# Shaping a minibinder against CheW

Our target is CheW from Planctomycetia, a member of the protein family that couples chemoreceptors to the kinase CheA in bacterial chemotaxis. The site we are looking at combines hydrophobic strand residues with surrounding loops and helical segments that carry several charges.

Here is the target: MSTAAPTKSNEPQTGQFNSIGDTNVHISVDQIQLVTFRVGKVQLGINIDYVQEINRLMEYTPVPEASPHIHGVVNLRGEVVTVLDAHRIFDLPKPETMTTGRNLILKIDGERLGVLVDEVSDILTIRRDELATRPSNVREVDRRFIESVFLRENDVVVVVDPQGFLAAIDEFSL

And here is our starting binder, 75 residues long: MSLKDLTKEEREKLIKKLEKIMRALEKQIDDAQEIKEKLPPGSDEDYAVQLAIITLIEIYAAAAKAVRELKELNQ

Co-folded model of the target and the binder:
């Protein structure tokens, strides 16, 4: 029975990852788990510890006169959550269609926020020593978000600093 | 060909070449960032330079990782 493992039981449901509170208990201190996502042509990753849930596109309420970095707000089970536009955060052009977009709902230092991205992909488990150093001369905007780089044979993943998103909320929520 | 297949002397030569490339990439990143500051925000040119900066960061990271691995092999 266990040797006949059809892939259907392993298909992740985006809402099911909302409750993965103990995922990092099963990894060593030298490892981290990244949720990978795409913004334009750039593949990015964020430590799963900050990801509360991943949602399909929602009906966003625009915030009049807010920075373009604020996509809008959503009502998430009675709580108003600000959603950042990742294309504006990373200065990347938006695609012509957003039919496959996803909300990364993050919780960082007790604060909940959303990030609208083009696609959410796999969870990677990597060793910390596999992270590659970024140059020190990047400007504050990129330094705020880009922590390091993960290199695989067929993948390059820009590892983001979740604190950058929290700082962006403070800066752009006028 | 694996980096393990090189001699210690070949690895040292490659380390020096990679470190020279990394310094050149830092200069290219500096130049691209200065160009970006002069471009209209949200223009096609602004986006192209941003993507170039991210690509330069990725190339730098690859070189830095290779240097680290080569140094570890030479210990």
């Amino acid at each position: 029975m266990s040797t006949a493992a059809p892939t259907k039981s392993n298909e992740p449901q985006t809402g099911q990852f909302n409750s993965i509170g103990d995922t990092n208990v099963h990894i060593s201190v030298d490892q981290i788990q990244l949720v990978t996502f795409r913004v334009g042509k750039v593949q990015l990753g964020i430590n799963i510890d900050y990801v509360q849930e991943i949602n399909r596109l929602m009906e966003y309420t625009p915030v009049p006169e807010a920075s373009p970095h604020i996509h809008g707000v959503v009502n998430l089970r009675g709580e108003v959550v600000t959603v950042l536009d990742a294309h504006r955060i990373f200065d990347l052009p938006k695609p012509e269609t957003m039919t496959t977009g996803r909300n990364l709902i993050l919780k960082i230092d007790g604060e909940r926020l959303g990030v609208l991205v083009d696609e959410v992909s796999d969870i990677l488990t990597i060793r910390r020593d596999e992270l590659a150093t970024r140059p020190s001369n990047v400007r504050e905007v990129d330094r705020r978000f880009i922590e390091s780089v993960f290199l695989r044979e067929n993948d390059v993943v820009v590892v983001v600093d979740p604190q950058g998103f929290l700082a962006a909320i403070d800066e752009f929520s006028l | 060909m694996s980096l393990k297949d090189l001699t210690k002397e070949e690895r040292e030569k490659l380390i020096k070449k990679l470190e020279k490339i990394m310094r050149a990439l830092e200069k290219q990143i500096d130049d691209a960032q200065e160009i970006k500051e002069k471009l209209p925000p949200g223009s096609d040119e602004d986006y192209a330079v941003q993507l170039a900066i991210i690509t330069l960061i990725e190339i730098y990271a690859a070189a830095a990782k290779a240097v680290r691995e080569l140094k570890e092999l030479n210990q």

The binder's first helix lies along the target loop from P135 to R139. Its second runs from target D91, L92 and P93, across V42, V156 and V158, to D129. All the structures and binding changes we will discuss are computed, with none measured in the lab.

## 1. K27A/D46S/L51Y

Our first mutant, K27A/D46S/L51Y, is predicted to improve binding over the start. On helix 2, S46 removes a negative charge beside target D91. Where leucine only grazed the target, Y51 rests against its K41, V42, L92 and P93 and hydrogen-bonds to the K41 backbone. Binder position 27 makes no steady contact either way. Reduced repulsion and fuller contact could both help, and we carry all three mutations forward.

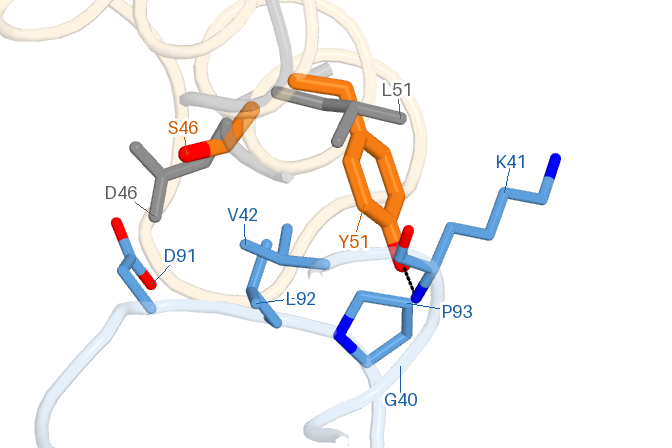
L51Y and D46S near target K41, V42 and D91, with old side chains gray, new ones orange and target residues blue. Only one of the repeated predictions is pictured each time, with dashes for its possible hydrogen bonds; the text goes by what most predictions agree on, which may be fewer bonds.

## 2. I57E/Y60V/R68K

I57E/Y60V/R68K is predicted to impair binding severely. In the best design so far, I57 and Y60 flank target P135, while R68 hydrogen-bonds to the target backbone at D129 and L131. The mutant cannot be placed reliably, so we can only suspect that a charge facing hydrophobic residues and a lost aromatic ring are costly.

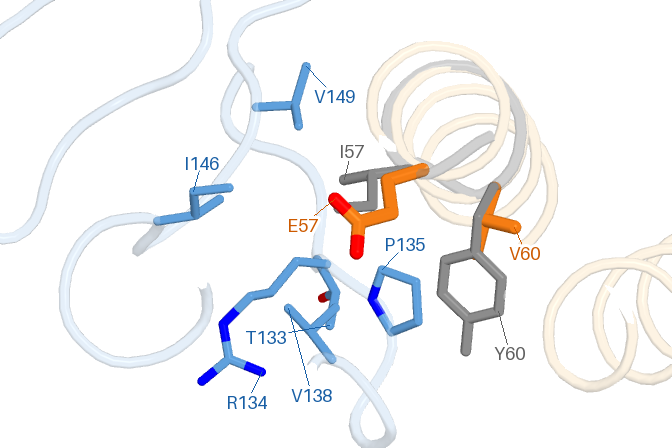
I57E and Y60V, laid onto the earlier design's pose, near target R134, P135 and V138.

## 3. Q33H/I54F

Next comes Q33H/I54F, which is predicted to stabilize the complex. At binder position 54, isoleucine reached only target V42, whereas phenylalanine also reaches L92, I146 and V158, plausibly filling this hydrophobic patch better. On helix 1, H33 keeps a hydrogen bond to the target's R139 backbone, loses the one to N137 and meets D142. Binder D30 and E34 also gain salt bridges to target R139. We keep both mutations.

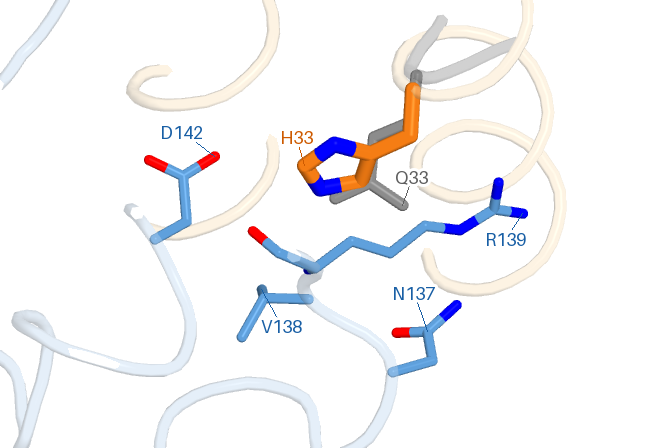
Q33H beside target N137, V138, R139 and D142.

## 4. E34D/Y47H/E58I

E34D/Y47H/E58I is predicted to improve binding, and becomes the best design so far. Binder D34 preserves the salt bridge to target R139, and H47 covers target D91, L92 and P93 as tyrosine did. At binder position 58, a glutamate against target V156 becomes an isoleucine against both V156 and V158. Matching valines with a hydrophobic partner is an appealing explanation, though that change is not isolated.

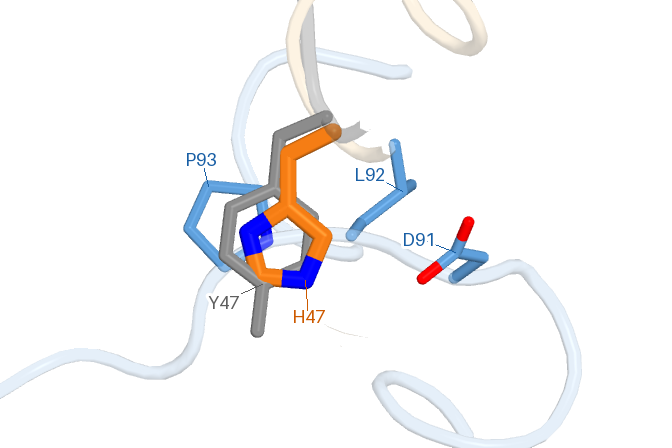
Y47H beside target D91, L92 and P93.

## 5. K36R/Y51E/I58K

K36R/Y51E/I58K is predicted to destabilize the complex, so we leave it behind. Binder R36 stays positive but loses lysine's salt bridge to target D91. Of tyrosine's partners, E51 retains only target P93. Binder K58 still lies against target V156 and V158, but brings a charge to a nonpolar surface. Any of these could contribute.

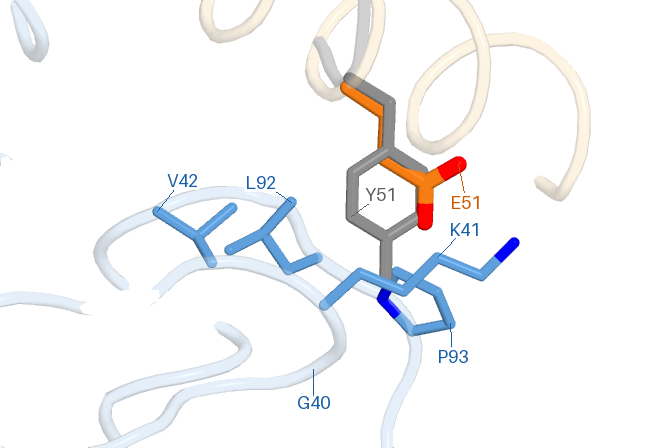
Y51E with target K41, V42, L92 and P93.

## 6. D30E/I53E/I58L

The combination D30E/I53E/I58L is predicted to impair binding greatly. Binder E30 loses aspartate's bonds to target N137 and R139, and L58 exchanges target V158 for V149. At position 53, a marginal isoleucine contact becomes a negative charge beside target D142, which also loses its hydrogen bond from binder Q50. Repulsion there is a likely contributor.

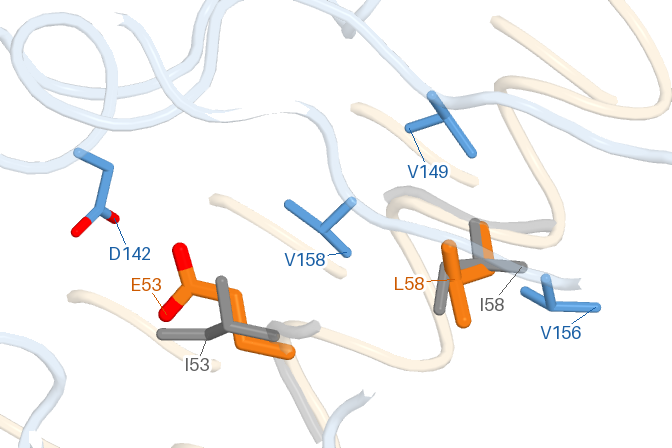
I58L and I53E with target D142, V149, V156 and V158.

## 7. H47Y/Q50H

With H47Y/Q50H, predicted binding is essentially unchanged. Either ring at binder position 47 covers target D91, L92 and P93. H50 preserves glutamine's hydrogen bond to target D142 and adds one to the D91 backbone, while binder G42 loses its bond to that aspartate. The exchanges seem to balance, and we keep the best design so far.

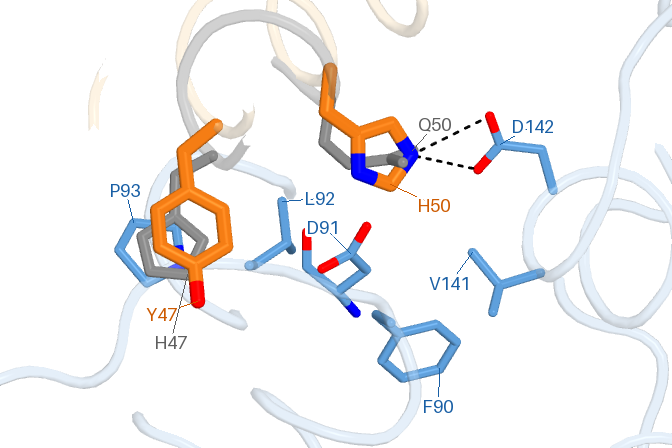
Q50H and H47Y near target D91, L92, P93 and D142.

## 8. D30I/G42D/I53V

Now take D30I/G42D/I53V, which is predicted to impair binding. Binder I30 gives up the bonds to target N137 and R139. In the binder's loop, D42 gains a salt bridge to target R88, but replaces glycine's backbone bond to target D91 with a nearby like charge. Position 53 remains peripheral. The new bridge apparently cannot cover the losses.

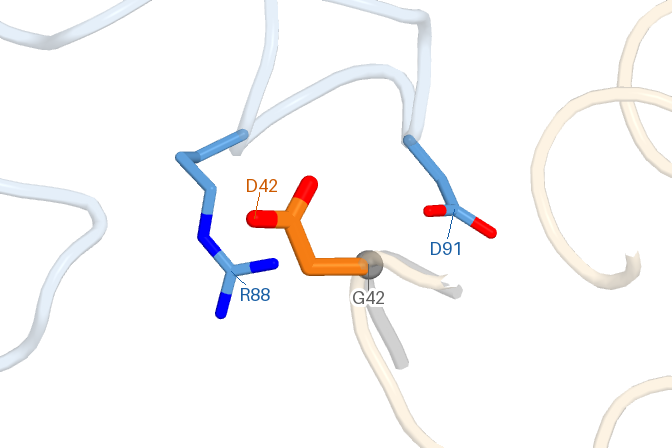
G42D near target R88 and D91.

## 9. P41A/A61P/A64G

P41A/A61P/A64G is predicted to destabilize the complex. Direct contacts explain little: binder position 41 still skims target D91, P61 keeps target A132 and V149, and G64 loses only a faint contact. Proline and glycine both tend to unsettle helices, which may be why binder Y60 and K65 lose contact with target R134 and E130, respectively.

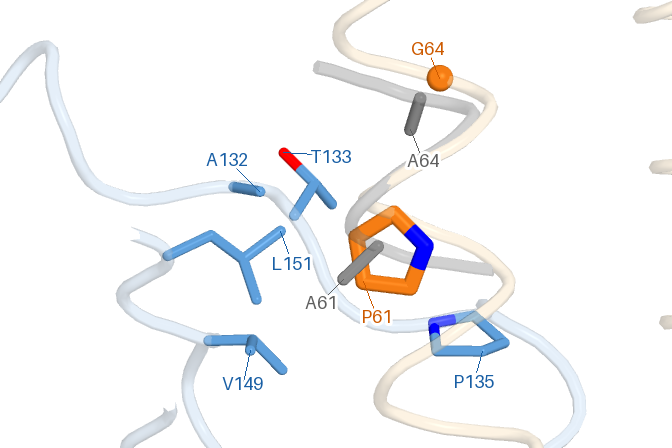
A61P and A64G near target A132, T133 and V149.

## 10. K36H/Y51L

K36H/Y51L is predicted to leave binding about the same, and is not adopted. Binder H36 replaces the salt bridge to target D91 with a hydrogen bond. L51 keeps contact with target K41 but loses tyrosine's other interactions. So the tyrosine may matter less than its contacts suggest, unless histidine compensates.

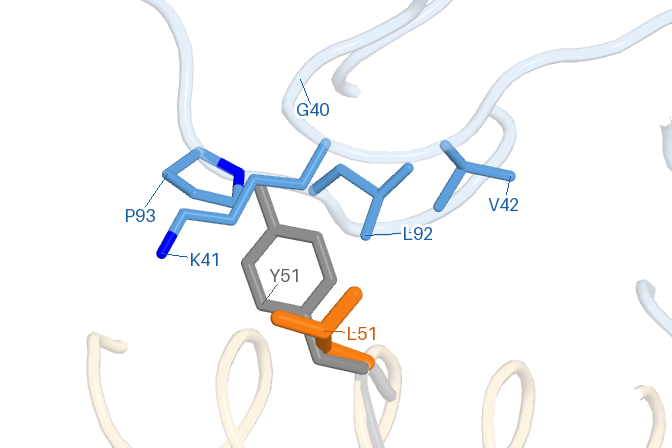
Y51L with target K41, V42, L92 and P93.

## 11. E26A/H33Q/H47I

The mutant E26A/H33Q/H47I is predicted to impair binding. Binder A26 keeps its backbone bond to target N137 but no longer nestles against it, while Q33 recovers its own bond to that residue. I47 reaches only target P93, giving up D91 and L92. Since histidine and tyrosine both span that stretch, a flat ring may suit it better than a branched chain.

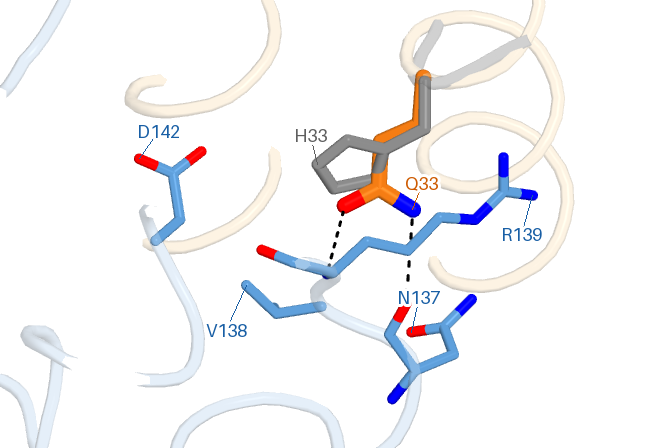
H33Q beside target N137, V138, R139 and D142.

## 12. D34W/K36T/Y51L

D34W/K36T/Y51L is predicted to destabilize the complex substantially. Binder W34 loses the salt bridge to target R139 and finds no steady partner, and T36 loses the bridge to target D91. Binder D30 also lets go of target R139. L51 again holds only target K41, but that was tolerated in mutant 10, so suspicion falls on the lost charge pairs.

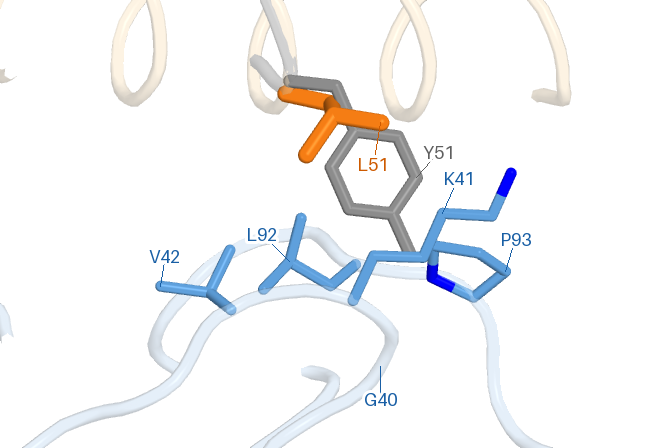
Y51L near target G40, K41, V42, L92 and P93.

## 13. H33Q/Y51L/K65L

For H33Q/Y51L/K65L, the predicted stability of the complex hardly moves. Binder Q33 bonds to the target backbone at N137 as well as R139, L51 retains only target K41, and L65 largely withdraws from target E130, A132 and L151. We do not adopt it, but tolerance of glutamine hints that I54F mattered more in mutant 3.

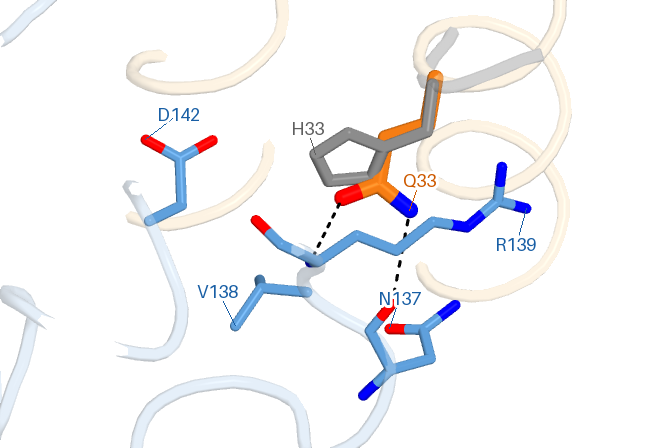
H33Q with target N137, R139 and D142.

## 14. E26R/D30E

E26R/D30E is predicted to have little effect on binding, so the best design so far stands. Despite reversing its charge, binder position 26 keeps its contacts with target N137 and adds a hydrogen bond to S136. Binder E30 loses the bond to target N137 but holds R139. This suggests that D30E alone does not explain mutant 6.

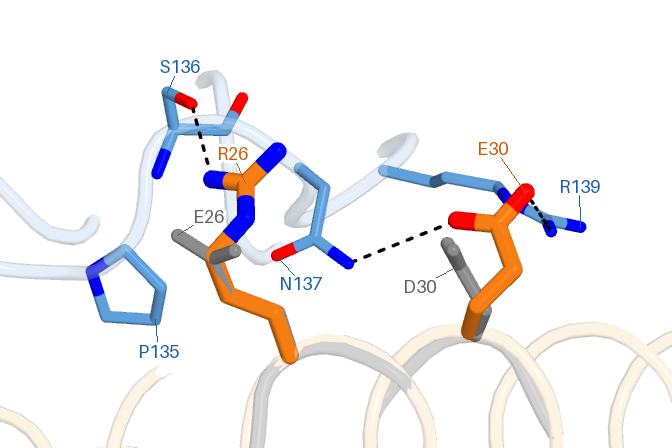
D30E and E26R near target S136, N137 and R139.

## 15. S46M/A61V

S46M/A61V is predicted to impair binding. Binder M46 touches target D91 without serine's hydrogen bond, and binder G42 and H47 lose their contacts with that aspartate. V61 adds target L151 to alanine's partners, A132 and V149. Extra bulk at either position may disturb how the helix sits.

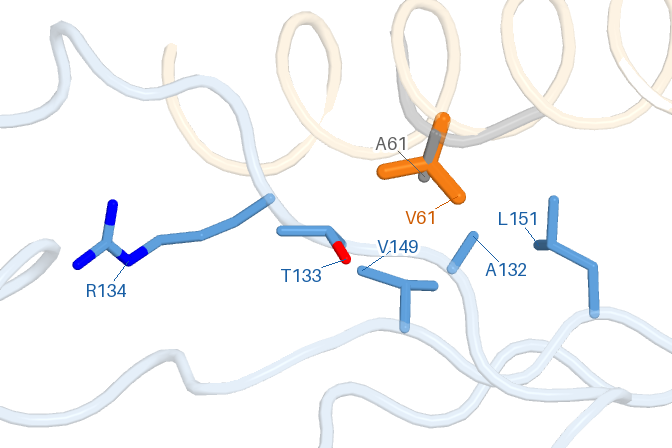
A61V beside target A132, V149 and L151.

## 16. E26V/D34E/Q50L

E26V/D34E/Q50L is predicted to destabilize the complex severely. Its bound arrangement is too uncertain for us to read new contacts. Binder E34 served in earlier designs, which points toward the other mutations. Valine replaces a glutamate lying against target N137, and leucine cannot reproduce the side-chain hydrogen bond from Q50 to target D142.

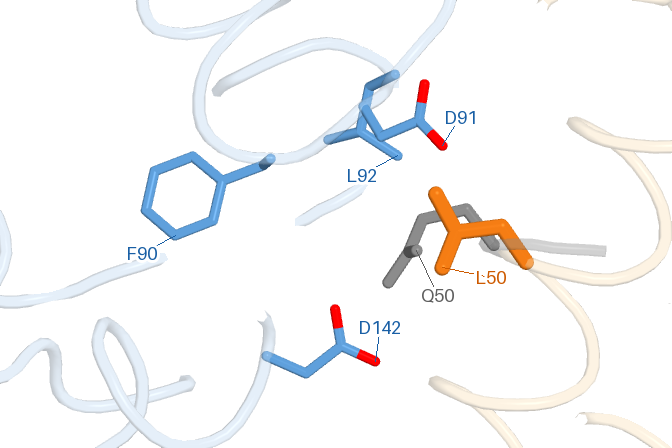
Q50L with target F90, D91, L92 and D142.

## 17. D30Y/Y51W/A62P

We turn to D30Y/Y51W/A62P, which is predicted to impair binding sharply. Binder Y30 leans on target R139 without aspartate's salt bridge or hydrogen bonds. W51 retains target K41 and V42 but loses the backbone bond, L92 and P93. Binder P62 meets target L151 more fully than alanine did, yet may distort helix 2, whose A61 and K65 both lose target A132.

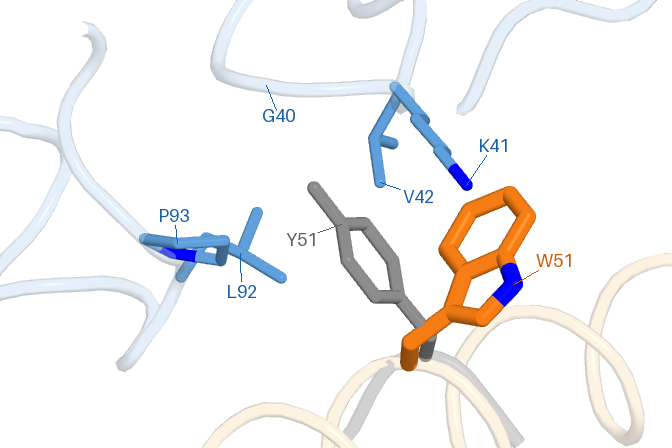
Y51W with target K41, V42, L92 and P93.

## 18. Q50E/I53V/F54L

Q50E/I53V/F54L is predicted to destabilize the complex greatly. Binder E50 replaces a hydrogen-bond donor with a negative charge near target D91 and D142. L54 only brushes the hydrophobic patch that phenylalanine covered, while position 53 stays marginal. Repulsion and poorer filling are both plausible, and we cannot separate them.

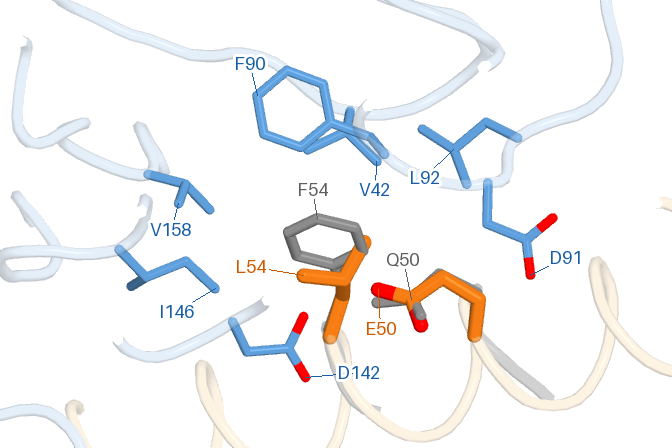
Q50E and F54L near target V42, D91, L92, D142 and I146.

## What this target wants from a binder

The best design overall is mutant 4, which carries K27A/Q33H/E34D/D46S/Y47H/L51Y/I54F/E58I and is predicted to bind far better than the start.

Its sequence is: MSLKDLTKEEREKLIKKLEKIMRALEAQIDDAHDIKEKLPPGSDESHAVQYAIFTLIIIYAAAAKAVRELKELNQ

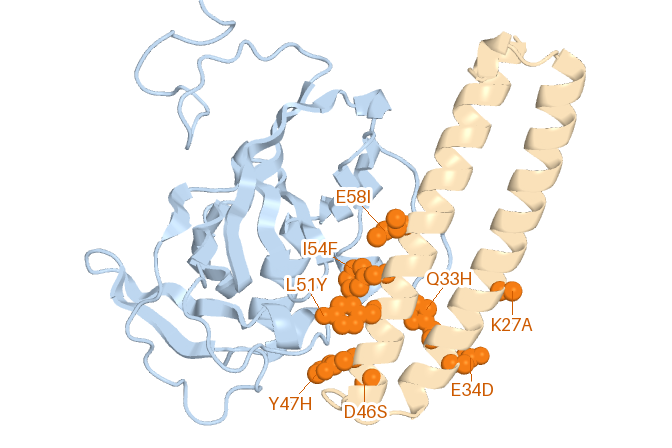
The final complex, with the target pale blue, the binder pale orange and side chains that differ from the start as orange spheres.

Because the mutations come in groups, our lessons about single positions are inferences. The predictions favor a hydrophobic center on binder helix 2: F54 against target V42, L92, I146 and V158, I58 against target V156 and V158, and I57 and Y60 around target P135. A small alanine suits binder position 61.

Around that center, they favor polar partners for the target's charges. Acidic residues at binder positions 30, 34 and 37 pair with target R139, whose backbone bonds to histidine or glutamine at 33. Facing target D91 and D142, the binder does well with hydrogen-bond donors: lysine or histidine at 36, serine at 46, and glutamine or histidine at 50. A ring at binder position 47 covers target D91 through P93, while 51 accommodates tyrosine or leucine.

The predictions disfavor acidic residues at binder positions 42, 46, 50 and 53, close to the target's aspartates, and charges at 57 and 58 in the hydrophobic center. They also argue against shrinking F54, stripping target R139 and D91 of their polar partners, or putting proline into helix 2.